# Two helices on a bacterial transport protein: reading a binder swap by swap

Target, PTS Lac IIB from Bombilactobacillus mellis (possibly one domain of it): MKKILLVCNSGMSTAMLAQKMNKAAPDQFSVMAKGEGEFLDFVADQDIVMVAPQIRYLIPQMRKELTKDIPVIGIDPRSYGLMRAQEILAAAQAELAKSEAL

Starting binder, a small helical protein: GDEDEEDDDLKDIAALKAILKAFDRKWEKFFMRLRKILESDGDGGGGKDELRKLMRDFDRIIERMDKVNDALEKKMEKKS

This is the structural model for those sequences.
């Protein structure tokens, strides 16, 4: 089971998205949503960080702050706004597959 | 730089961040409009055209937000 940390600036939309993602792939992924100010407290046992489009600009800084070597990627804004959980999970799976192939 | 535009850059960063933080409200409004179109039975003749217009407005918002994110990333990268 892979663990996804969704990071947002605050808002109910990301919590709803995490819930939909958990329902779509309950045996493959465990998804939690946290704010940008607290994500470092929860990242230690996560496999990938996915960042809400409103704070995509923070990704380079977030990568520098991480001591764990895990992917940090932005969520596609269209998929996020439409809450297309399966597309977002597929993006997470594709990024994790890159780490294993290389 | 020796230029006095650093204070203007800080104002630009703050303004850009404010625009991006307002994005949650735009998502909520977009989602509510989309739900209304779908619940009003999109077979109402005008529903498909209204949906297409909504999606074009959504795409324009996304393009603007992508540009704002790009500008912020560049400004913040120079500071790191």
């Amino acid at each position: 089971m892979k663990k996804i940390l969704l990071v947002c600036n605050s808002g109910m939309s990301t919590a709803m998205l995490a819930q939909k993602m958990n329902k779509a792939a309950p045996d493959q992924f465990s998804v939690m949503a946290k704010g940008e100010g607290e994500f470092l407290d929860f990242v230690a046992d996560q496999d990938i960080v996915m960042v809400a489009p409103q704070i995509r600009y923070l990704i380079p800084q977030m990568r520098k702050e991480l001591t764990k070597d895990i992917p940090v990627i932005g969520i596609d804004p269209r998929s996020y706004g439409l809450m297309r959980a399966q597309e977002i999970l597929a993006a997470a799976q594709a990024e994790l597959a890159k780490s294993e192939a290389l | 730089g020796d230029e006095d535009e650093e204070d203007d850059d800080l104002k630009d960063i703050a303004a850009l961040k404010a625009i991006l933080k307002a994005f949650d409200r735009k998502w909520e409004k977009f989602f509510m409009r989309l739900r209304k179109i779908l619940e009003s039975d999109g077979d109402g003749g005008g529903g498909k055209d209204e949906l297409r217009k909504l999606m074009r407005d959504f795409d324009r918002i996304i393009e603007r937000m992508d540009k704002v994110n790009d500008a912020l990333e560049k400004k913040m990268e120079k500071k790191s």

## The site

Proteins of this family relay phosphate during sugar uptake in bacteria. Every structure here is a computed model, and every statement about binding is a prediction, not a laboratory measurement.

The binder lays two helices across the target. One part of the site centers on the target's Tyr57, with Arg56 and Pro60 nearby. The binder's Lys17, Leu20, Leu72, Glu73 and Met76 all rest against Tyr57, while its Asp66 and Asp70 form salt bridges with Arg56. Asn69, between them, uses its side chain to hydrogen-bond to the target's backbone at Pro53, Arg56 and Tyr57.

The other part runs from the target's Pro77 to Leu82. Here the binder's Trp27 covers Tyr80 and Gly81, Phe30 and Met55 meet Leu82, Ile62 lies on Pro77 and Arg78, and Asp59 pairs with Arg78. Between the two parts, the binder's Asp24 hydrogen-bonds to the target's Gln54.

Each candidate below changes the parent sequence, meaning the best design so far. At first, that is the starting binder.

## L20F and L72K

What happens when two leucines that both rest on the target's Tyr57, one from each helix, become phenylalanine and lysine? Predicted binding is reduced, and the parent sequence stays as it was. The model no longer places the binder with confidence, so the new contacts cannot be read. One likely reason is that L72K puts a positive charge where a greasy side chain had met an aromatic ring, though the larger Phe20 may share the blame.

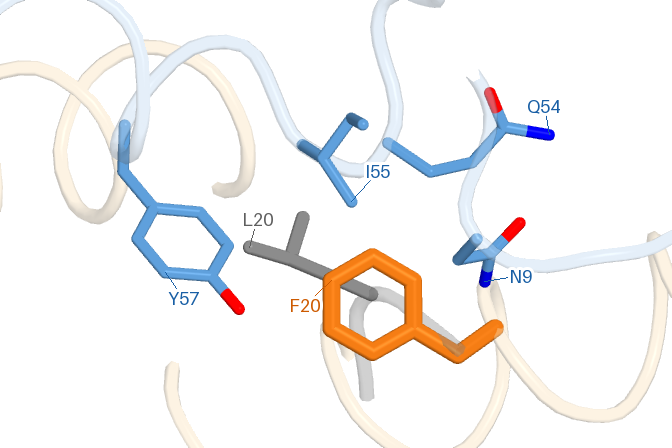
Close-up of L20F laid onto the earlier design's pose, with the old side chain gray, the new one orange and the target's Asn9, Gln54, Ile55 and Tyr57 blue. Only one of the repeated predictions is pictured each time, with dashes for its possible hydrogen bonds; only those that persist from model to model count as bonds in the text.

## I62E, L72F and S80N

Can the second helix take an acid at Ile62, which covers the target's Pro77 and Arg78, along with a larger ring at Leu72, which rests on Tyr57, and a swap at Ser80, which only grazes Lys64? This candidate is predicted to weaken binding, so the parent sequence is kept. Again the model finds no trustworthy placement. Glu62 could in principle attract Arg78, but it gives up the nonpolar surface that suits Pro77, which may be the greater loss.

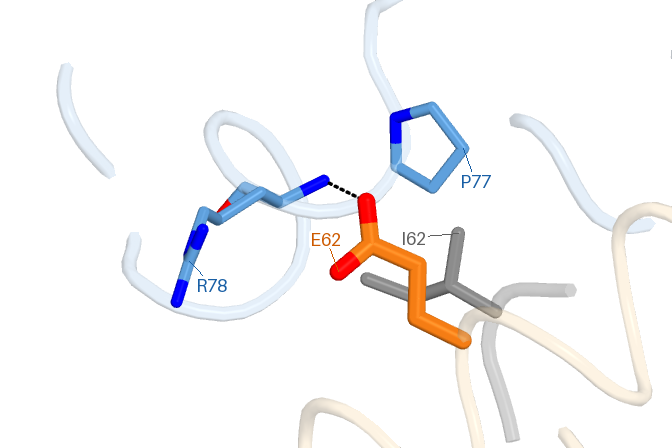
Close-up of I62E, with the target's Pro77 and Arg78.

## K17S, E28L and F30N

What if three positions on the first helix change character together? Lys17 lies along the target's Tyr57, Glu28 is only marginally near Ser13, and Phe30 covers Leu82. Predicted binding is essentially unchanged, and the parent sequence is not replaced. Ser17 now just grazes Tyr57, Asn30 has no lasting contact, and the binder's Phe58 lets go of Arg78. In return, Leu28 reaches the target's Met12. That new greasy contact perhaps offsets what is lost.

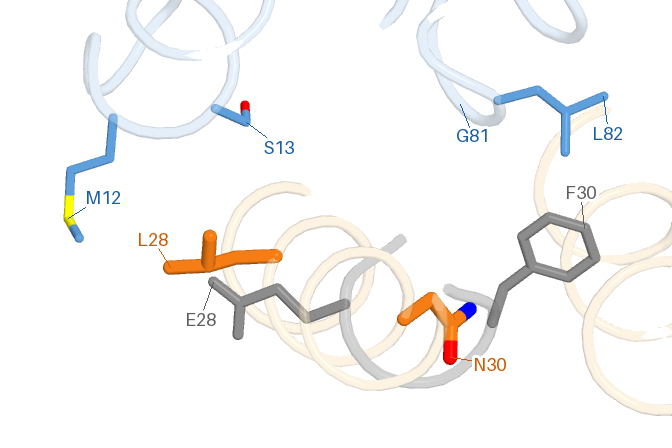
Close-up of E28L and F30N, with the target's Met12, Ser13, Gly81 and Leu82.

## F23L, D24N, E28V and N69Y

How does the site respond when Asn69, with its hydrogen bonds to the target's backbone, becomes tyrosine, while Asp24 loses its charge beside Gln54 and two marginal neighbors, Phe23 and Glu28, become smaller and greasier? The modelled interface deteriorates, and the parent sequence carries on. No confident placement remains. Tyrosine is much bulkier than asparagine, so crowding at position 69 is a plausible cause, but the four swaps cannot be told apart.

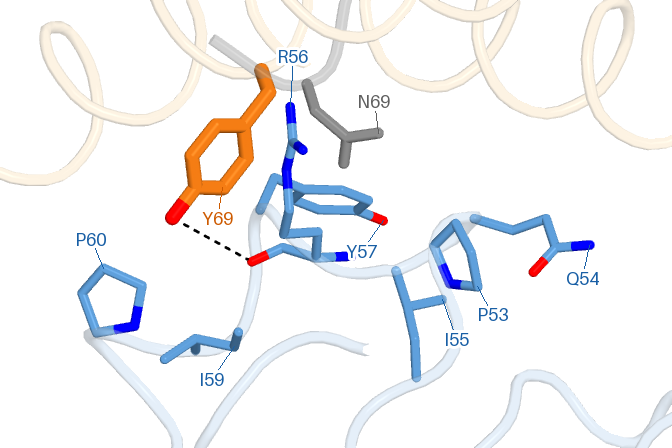
Close-up of N69Y, with the target's Pro53, Gln54, Ile55, Arg56, Tyr57, Ile59 and Pro60.

## L20I, I62L, N69L and M76L

Does it matter which greasy side chain is used? Leu20 and Met76 rest on the target's Tyr57, Ile62 on Pro77 and Arg78, and all three are exchanged for close relatives, while Asn69 gives up its polar group for leucine. Predicted binding stays about level, so the parent sequence remains. Ile20, Leu62 and Leu76 keep their predecessors' contacts. Leu69 loses the hydrogen bonds but lies against Gln54 and Arg56, and Glu73 gains a salt bridge with Arg56. Similar size and polarity probably explain why the three greasy exchanges are tolerated.

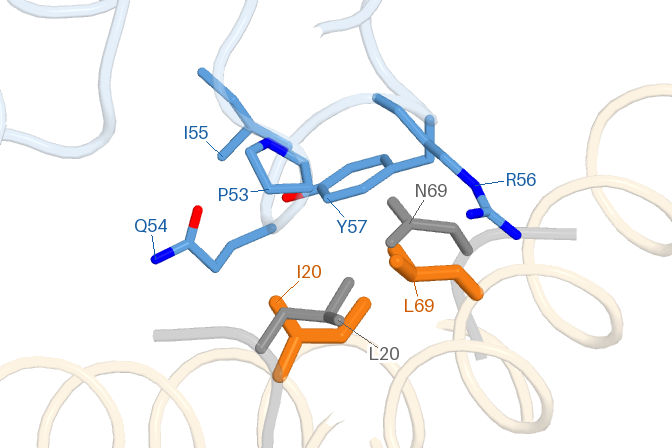
Close-up of N69L and L20I, with the target's Pro53, Gln54, Ile55, Arg56 and Tyr57.

## E6R, F23Y, W27Y and M76L

What does a tyrosine do in place of Trp27, which covers the target's Tyr80 and Gly81? The same candidate swaps Glu6, which touches nothing, Phe23, which grazes Gln54, and Met76, which rests on Tyr57. The modelled interface improves, and all four swaps pass into the new parent sequence. Tyr27 keeps its neighbors, adds Pro53 and Gln54, and hydrogen-bonds to the backbone of Pro77. The other three positions touch the target much as before. Tyrosine's mix of ring and hydroxyl may suit this spot, though the gain belongs to the group.

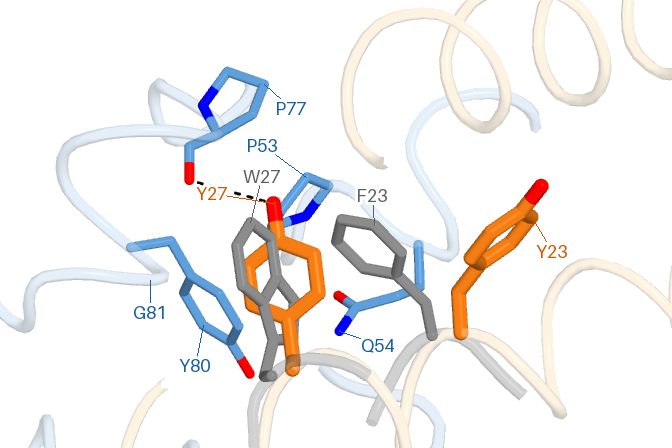
Close-up of W27Y and F23Y, with the target's Pro53, Gln54, Pro77, Tyr80 and Gly81.

## D9I and K53R

Do swaps away from the interface register at all? Neither Asp9 nor Lys53 has a lasting contact with the target. Predicted binding is unchanged, and the parent sequence stands. Ile9 and Arg53 are just as far from the target's surface, which fits the flat result.

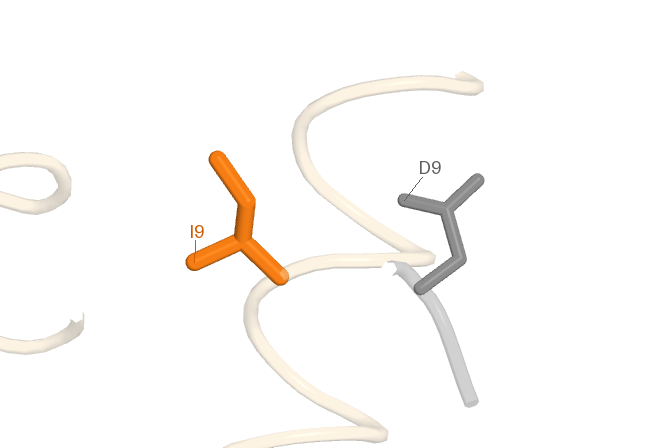
Close-up of D9I with the old binder laid onto the new pose, where no target residue is close enough to be drawn.

## F31W and L76K

Is there room for a bigger ring at Phe31, which now sits against the target's Met16 and Met83, and for a charge at Leu76, which rests on Tyr57? Binding is predicted to weaken, leaving the parent sequence in place. The binder's position becomes uncertain. Lys76 brings charge to a greasy contact and Trp31 brings bulk; either could be responsible.

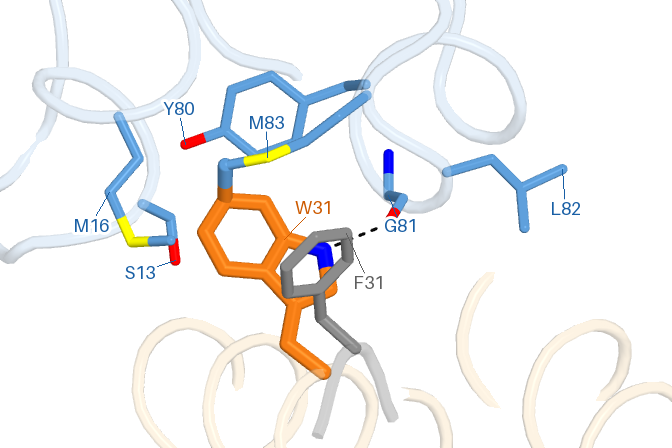
Close-up of F31W, with the target's Ser13, Met16, Tyr80, Gly81, Leu82 and Met83.

## D24N and D49R

Does Asp24 need its negative charge? It hydrogen-bonds to the target's Asn9 and Gln54, whereas Asp49, swapped alongside it, touches nothing. Predicted binding holds steady, and neither swap is carried forward. Asn24 hydrogen-bonds to the backbone of Gln54 and also lies against that residue, while Arg49 stays clear of the target. The partners here are uncharged, so a neutral polar side chain can plausibly do the same work.

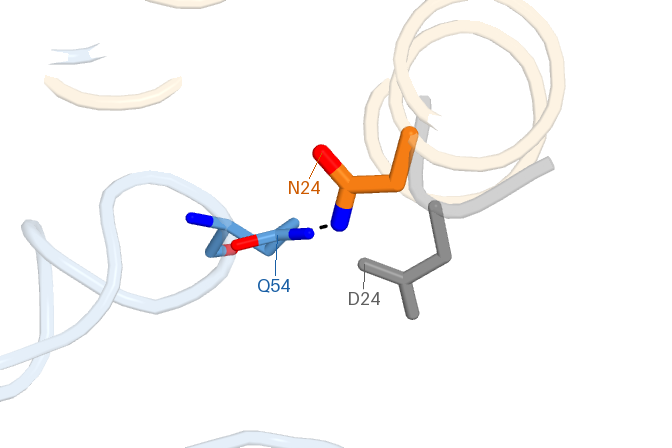
Close-up of D24N with the old binder laid onto the new pose, with the target's Gln54.

## D24N, F31Q and L76V

What if D24N comes instead with a polar side chain at Phe31, which sits against Met16 and Met83, and a shorter one at Leu76, which rests on Tyr57? The candidate is predicted to strengthen binding, and its three swaps join the parent sequence. Gln31 hydrogen-bonds to the target's backbone at Gly81. Asn24 again bonds to the backbone of Gln54, while Val76 leaves Tyr57 for Gln61. Since D24N made no clear difference in its earlier pairing, Gln31's new hydrogen bond is a reasonable suspect, but not a proven one.

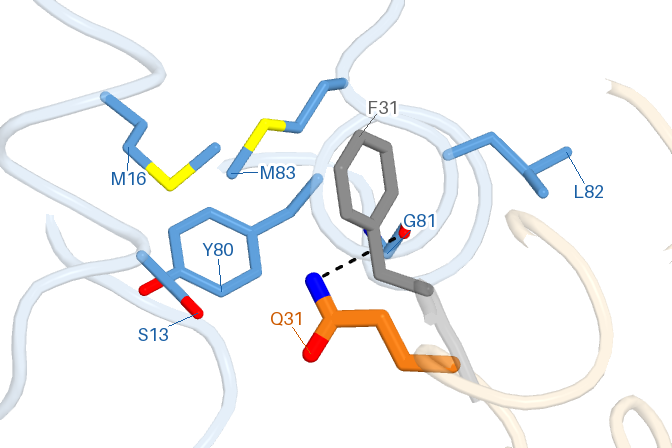
Close-up of F31Q, with the target's Ser13, Met16, Tyr80, Gly81, Leu82 and Met83.

## Y27K, D66F and D70K

How much rests on Tyr27 and the two aspartates? Tyr27 touches Pro53, Gln54, Pro77 and Tyr80 and hydrogen-bonds to the backbone of Pro77 and Gly81. Asp66 and Asp70 both form salt bridges with the target's Arg56, and Asp66 adds a hydrogen bond from its own backbone. Predicted binding drops sharply, and the parent sequence is retained. No confident placement survives. Removing both acids facing Arg56, and putting a positive lysine in place of one, likely contributes much of the damage.

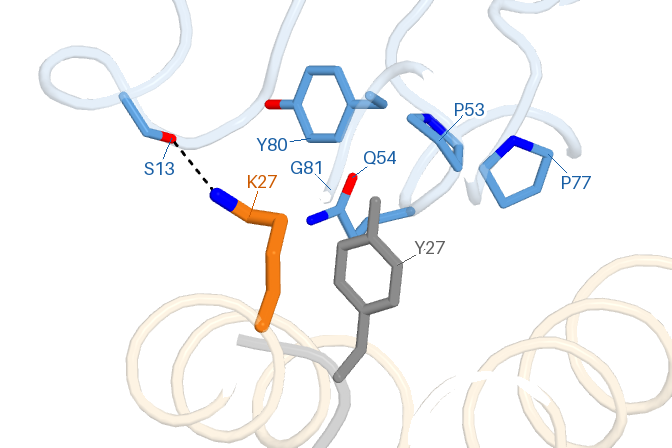
Close-up of Y27K, with the target's Ser13, Pro53, Gln54, Pro77, Tyr80 and Gly81.

## L20N and N24L

Can a greasy and a polar residue trade places? Leu20 rests on the target's Tyr57, and Asn24 hydrogen-bonds to the backbone of Gln54; this candidate puts asparagine at 20 and leucine at 24. The modelled interface deteriorates badly, so the parent sequence is kept. Asn20 does find a hydrogen bond to Gln54's backbone, but its contact with Tyr57 is gone, and Leu24 merely lies against Gln54. The likely lesson is that polarity has to match place: greasy by Tyr57, polar by Gln54.

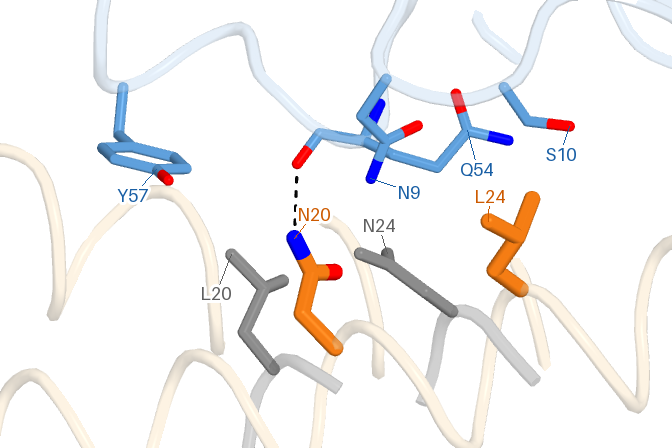
Close-up of N24L and L20N, with the target's Asn9, Ser10, Gln54 and Tyr57.

## Y27Q and R35Q

Would a polar side chain without a ring serve at Tyr27, with its broad contacts and two backbone hydrogen bonds, while Arg35, which lies against the target's Met83, also becomes glutamine? Predicted binding is reduced, and both swaps are dropped. Gln27 still touches Tyr80 and Gly81 but loses Pro53, Gln54, Pro77 and both hydrogen bonds. Gln35 touches nothing steadily. The missing aromatic surface at 27 is the likelier cause, though the pair was not separated.

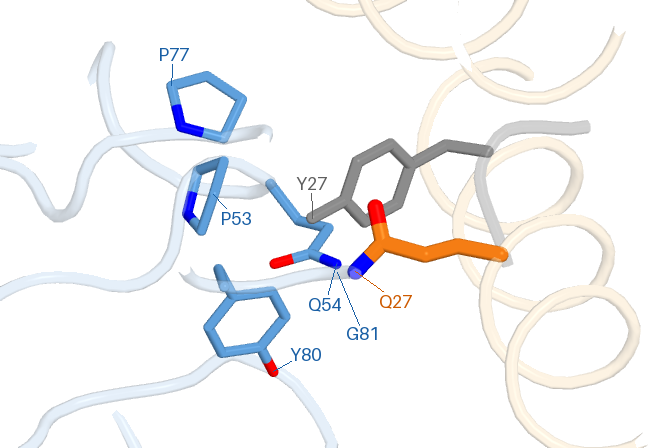
Close-up of Y27Q, with the target's Pro53, Gln54, Pro77, Tyr80 and Gly81.

## L20F, L38Q, I62L and D70Q

What follows from changing Leu20 at Tyr57, Leu38 at the edge of Leu82, Ile62 on Pro77 and Arg78, and Asp70 in its salt bridge with Arg56, all together? Binding is predicted to weaken severely, and the parent sequence is unaltered. Phe20 moves off Tyr57 to Gln54, Gln70 has no steady contact, and Leu62 keeps only Pro77. A neutral glutamine cannot form a salt bridge with Arg56, so that loss probably matters, as may the misplaced ring at 20.

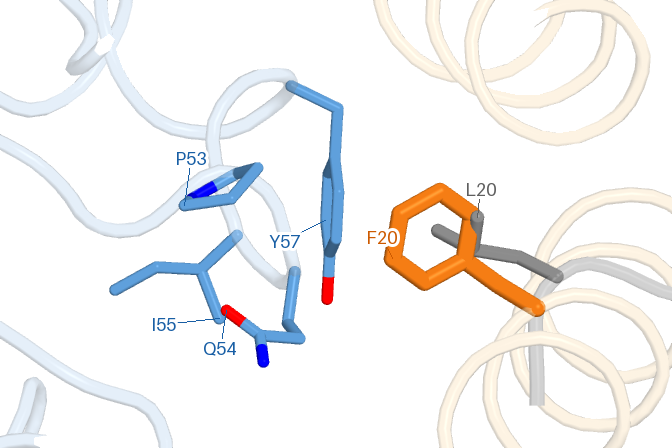
Close-up of L20F, with the target's Pro53, Gln54, Ile55 and Tyr57.

## F58R and E73I

What if Phe58, which lies on the target's Gly81, turns positive, and Glu73, which touches Tyr57 and Pro60 and forms a salt bridge with Arg56, turns greasy? The modelled interface improves, and both swaps enter the parent sequence. Ile73 keeps Tyr57 and Pro60 while giving up the salt bridge, a fair match for two largely nonpolar neighbors. Arg58 lies against Arg78 despite their matching charges, so its contacts do not obviously account for a benefit.

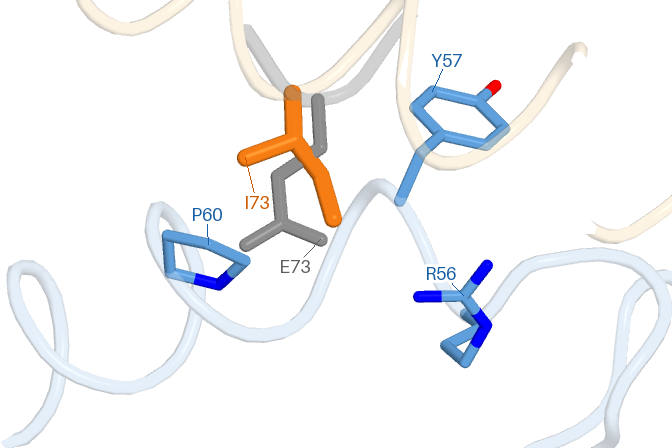
Close-up of E73I, with the target's Arg56, Tyr57 and Pro60.

## K17L and V76L

Can the surroundings of Tyr57 become greasier still? Lys17 already rests on that ring; Val76 now has no steady contact. Predicted binding is improved by this candidate, and the parent sequence takes on both swaps. Leu17 holds the same contact without a charge, and Leu76 returns to Tyr57. More nonpolar cover over the ring is the probable reason, with the credit shared.

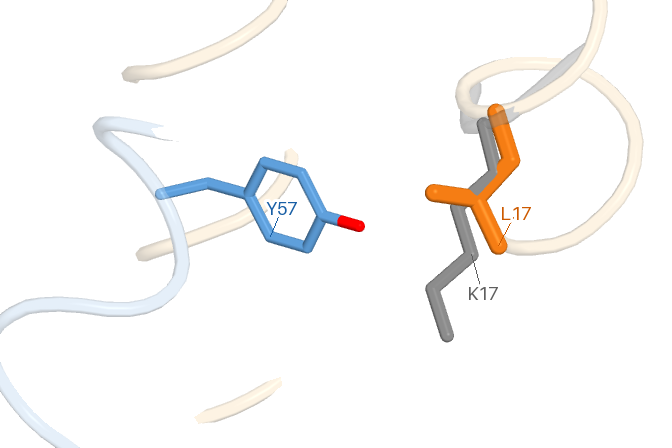
Close-up of K17L, with the target's Tyr57.

## M55Q

Does Met55, which by now has no steady contact with the target, still matter? This lone swap leaves predicted binding unchanged, and Met55 remains in the parent sequence. Gln55 makes no lasting contact either, in keeping with a position that has dropped out of the interface.

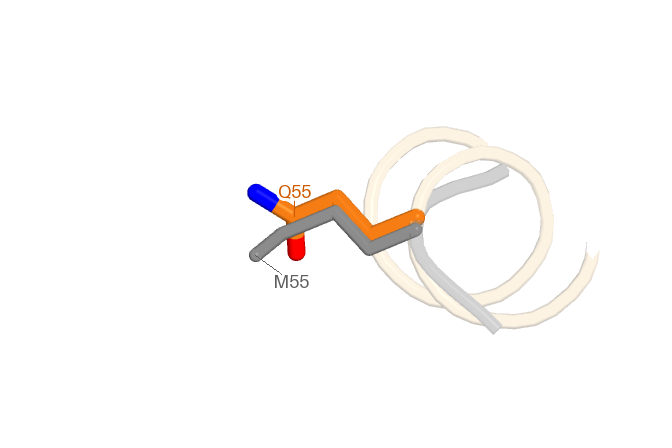
Close-up of M55Q, where no target residue is close enough to be drawn.

## F30K, R35Q, I62L and V68I

How do two idle positions, Phe30 and Val68, behave when swapped along with Arg35, which hydrogen-bonds to the backbone of Gly81 and lies on Leu82, and Ile62, which covers Pro77 and Arg78? Predicted binding is about the same, and the parent sequence continues. The binder shifts on the surface: Gln35 meets Met16 and Met83, Leu62 keeps Pro77 only, and Lys30 and Ile68 stay free. New contacts made by the shift may compensate for those given up.

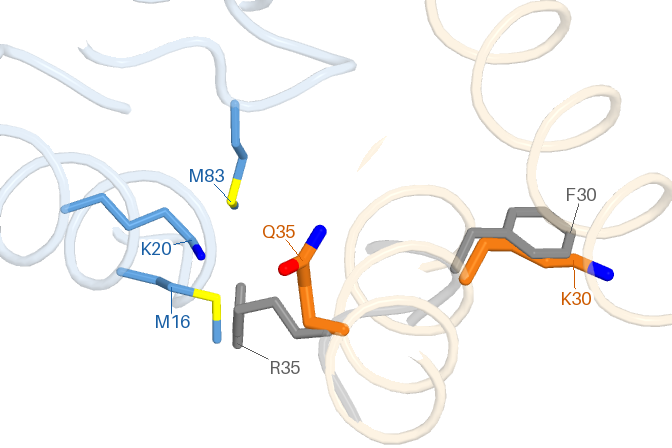
Close-up of R35Q and F30K with the old binder laid onto the new pose, with the target's Met16, Lys20 and Met83.

## K79L

What can a single swap do near the end of the second helix, where Lys79 has no steady contact with the target? It is predicted to strengthen binding, and Leu79 joins the parent sequence. Yet Leu79 touches nothing steadily either. The contacts do not explain this gain.

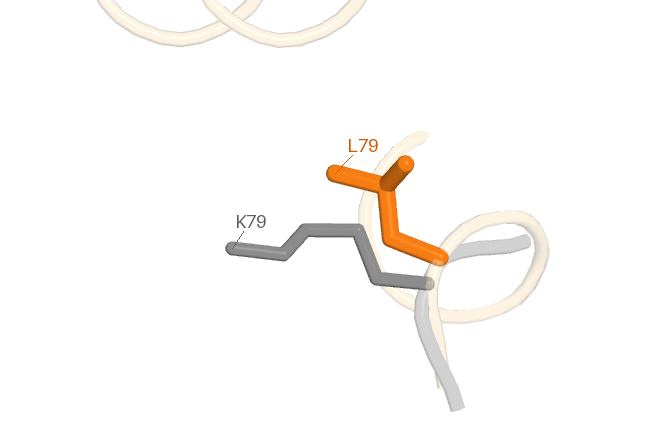
Close-up of K79L, where no target residue is close enough to be drawn.

## The best design

The parent sequence, with K79L included, is the overall best, and its predicted binding is far stronger than the starting binder's.

Best design: GDEDERDDDLKDIAALLAILKAYNRKYEKFQMRLRKILESDGDGGGGKDELRKLMRDRDRIIERMDKVNDALIKKLEKLS

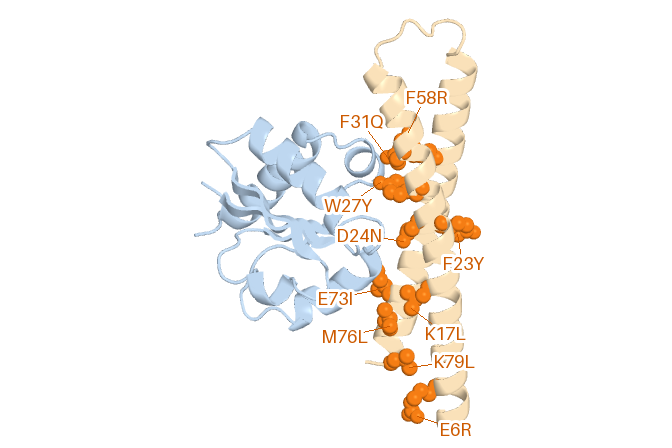
The whole final complex, with the target pale blue, the binder pale orange and the side chains that differ from the start as orange spheres.

## What this target wants from a binder

The predictions favor a greasy cluster around the target's Tyr57. In the best design, Leu17, Leu20, Leu72, Ile73 and Leu76 supply it. Position 20 appears to want a compact nonpolar side chain: isoleucine is tolerated in company, while phenylalanine and asparagine occur only in weakened candidates. Lysine at 72 or 76 does too, as does phenylalanine at 72. Lys17 is a reminder that a lysine can lie along this ring, though leucine there belongs to an improved pair.

Beside that cluster, Arg56 calls for acids. Every candidate that removes Asp70, once together with Asp66, is predicted to be much weaker, although other swaps always come along. Asn69 suits the nearby backbone; leucine is tolerated there in one mixture, whereas tyrosine appears in a weakened one.

Toward Gln54 and the stretch from Pro77 to Leu82, the predictions favor side chains that combine surface with hydrogen bonding. Tyr27 does both, and lysine or glutamine in its place accompanies losses. Asn24 and Gln31 reach the target's backbone, while leucine at 24 and tryptophan at 31 fall in weakened candidates. Position 62 accepts isoleucine or leucine against Pro77, but glutamate there looks risky. Asp59 pairs with Arg78 throughout the best design's history and was never tested by a swap.

What to avoid, then, is a charge or a polar group pushed into the Tyr57 cluster, oversized rings in tight places, and the loss of acids facing Arg56. Positions without contact, such as 9, 53 and 55, appear forgiving. Leu79 is the caution: it helps in the prediction, alone, for reasons the contacts do not show.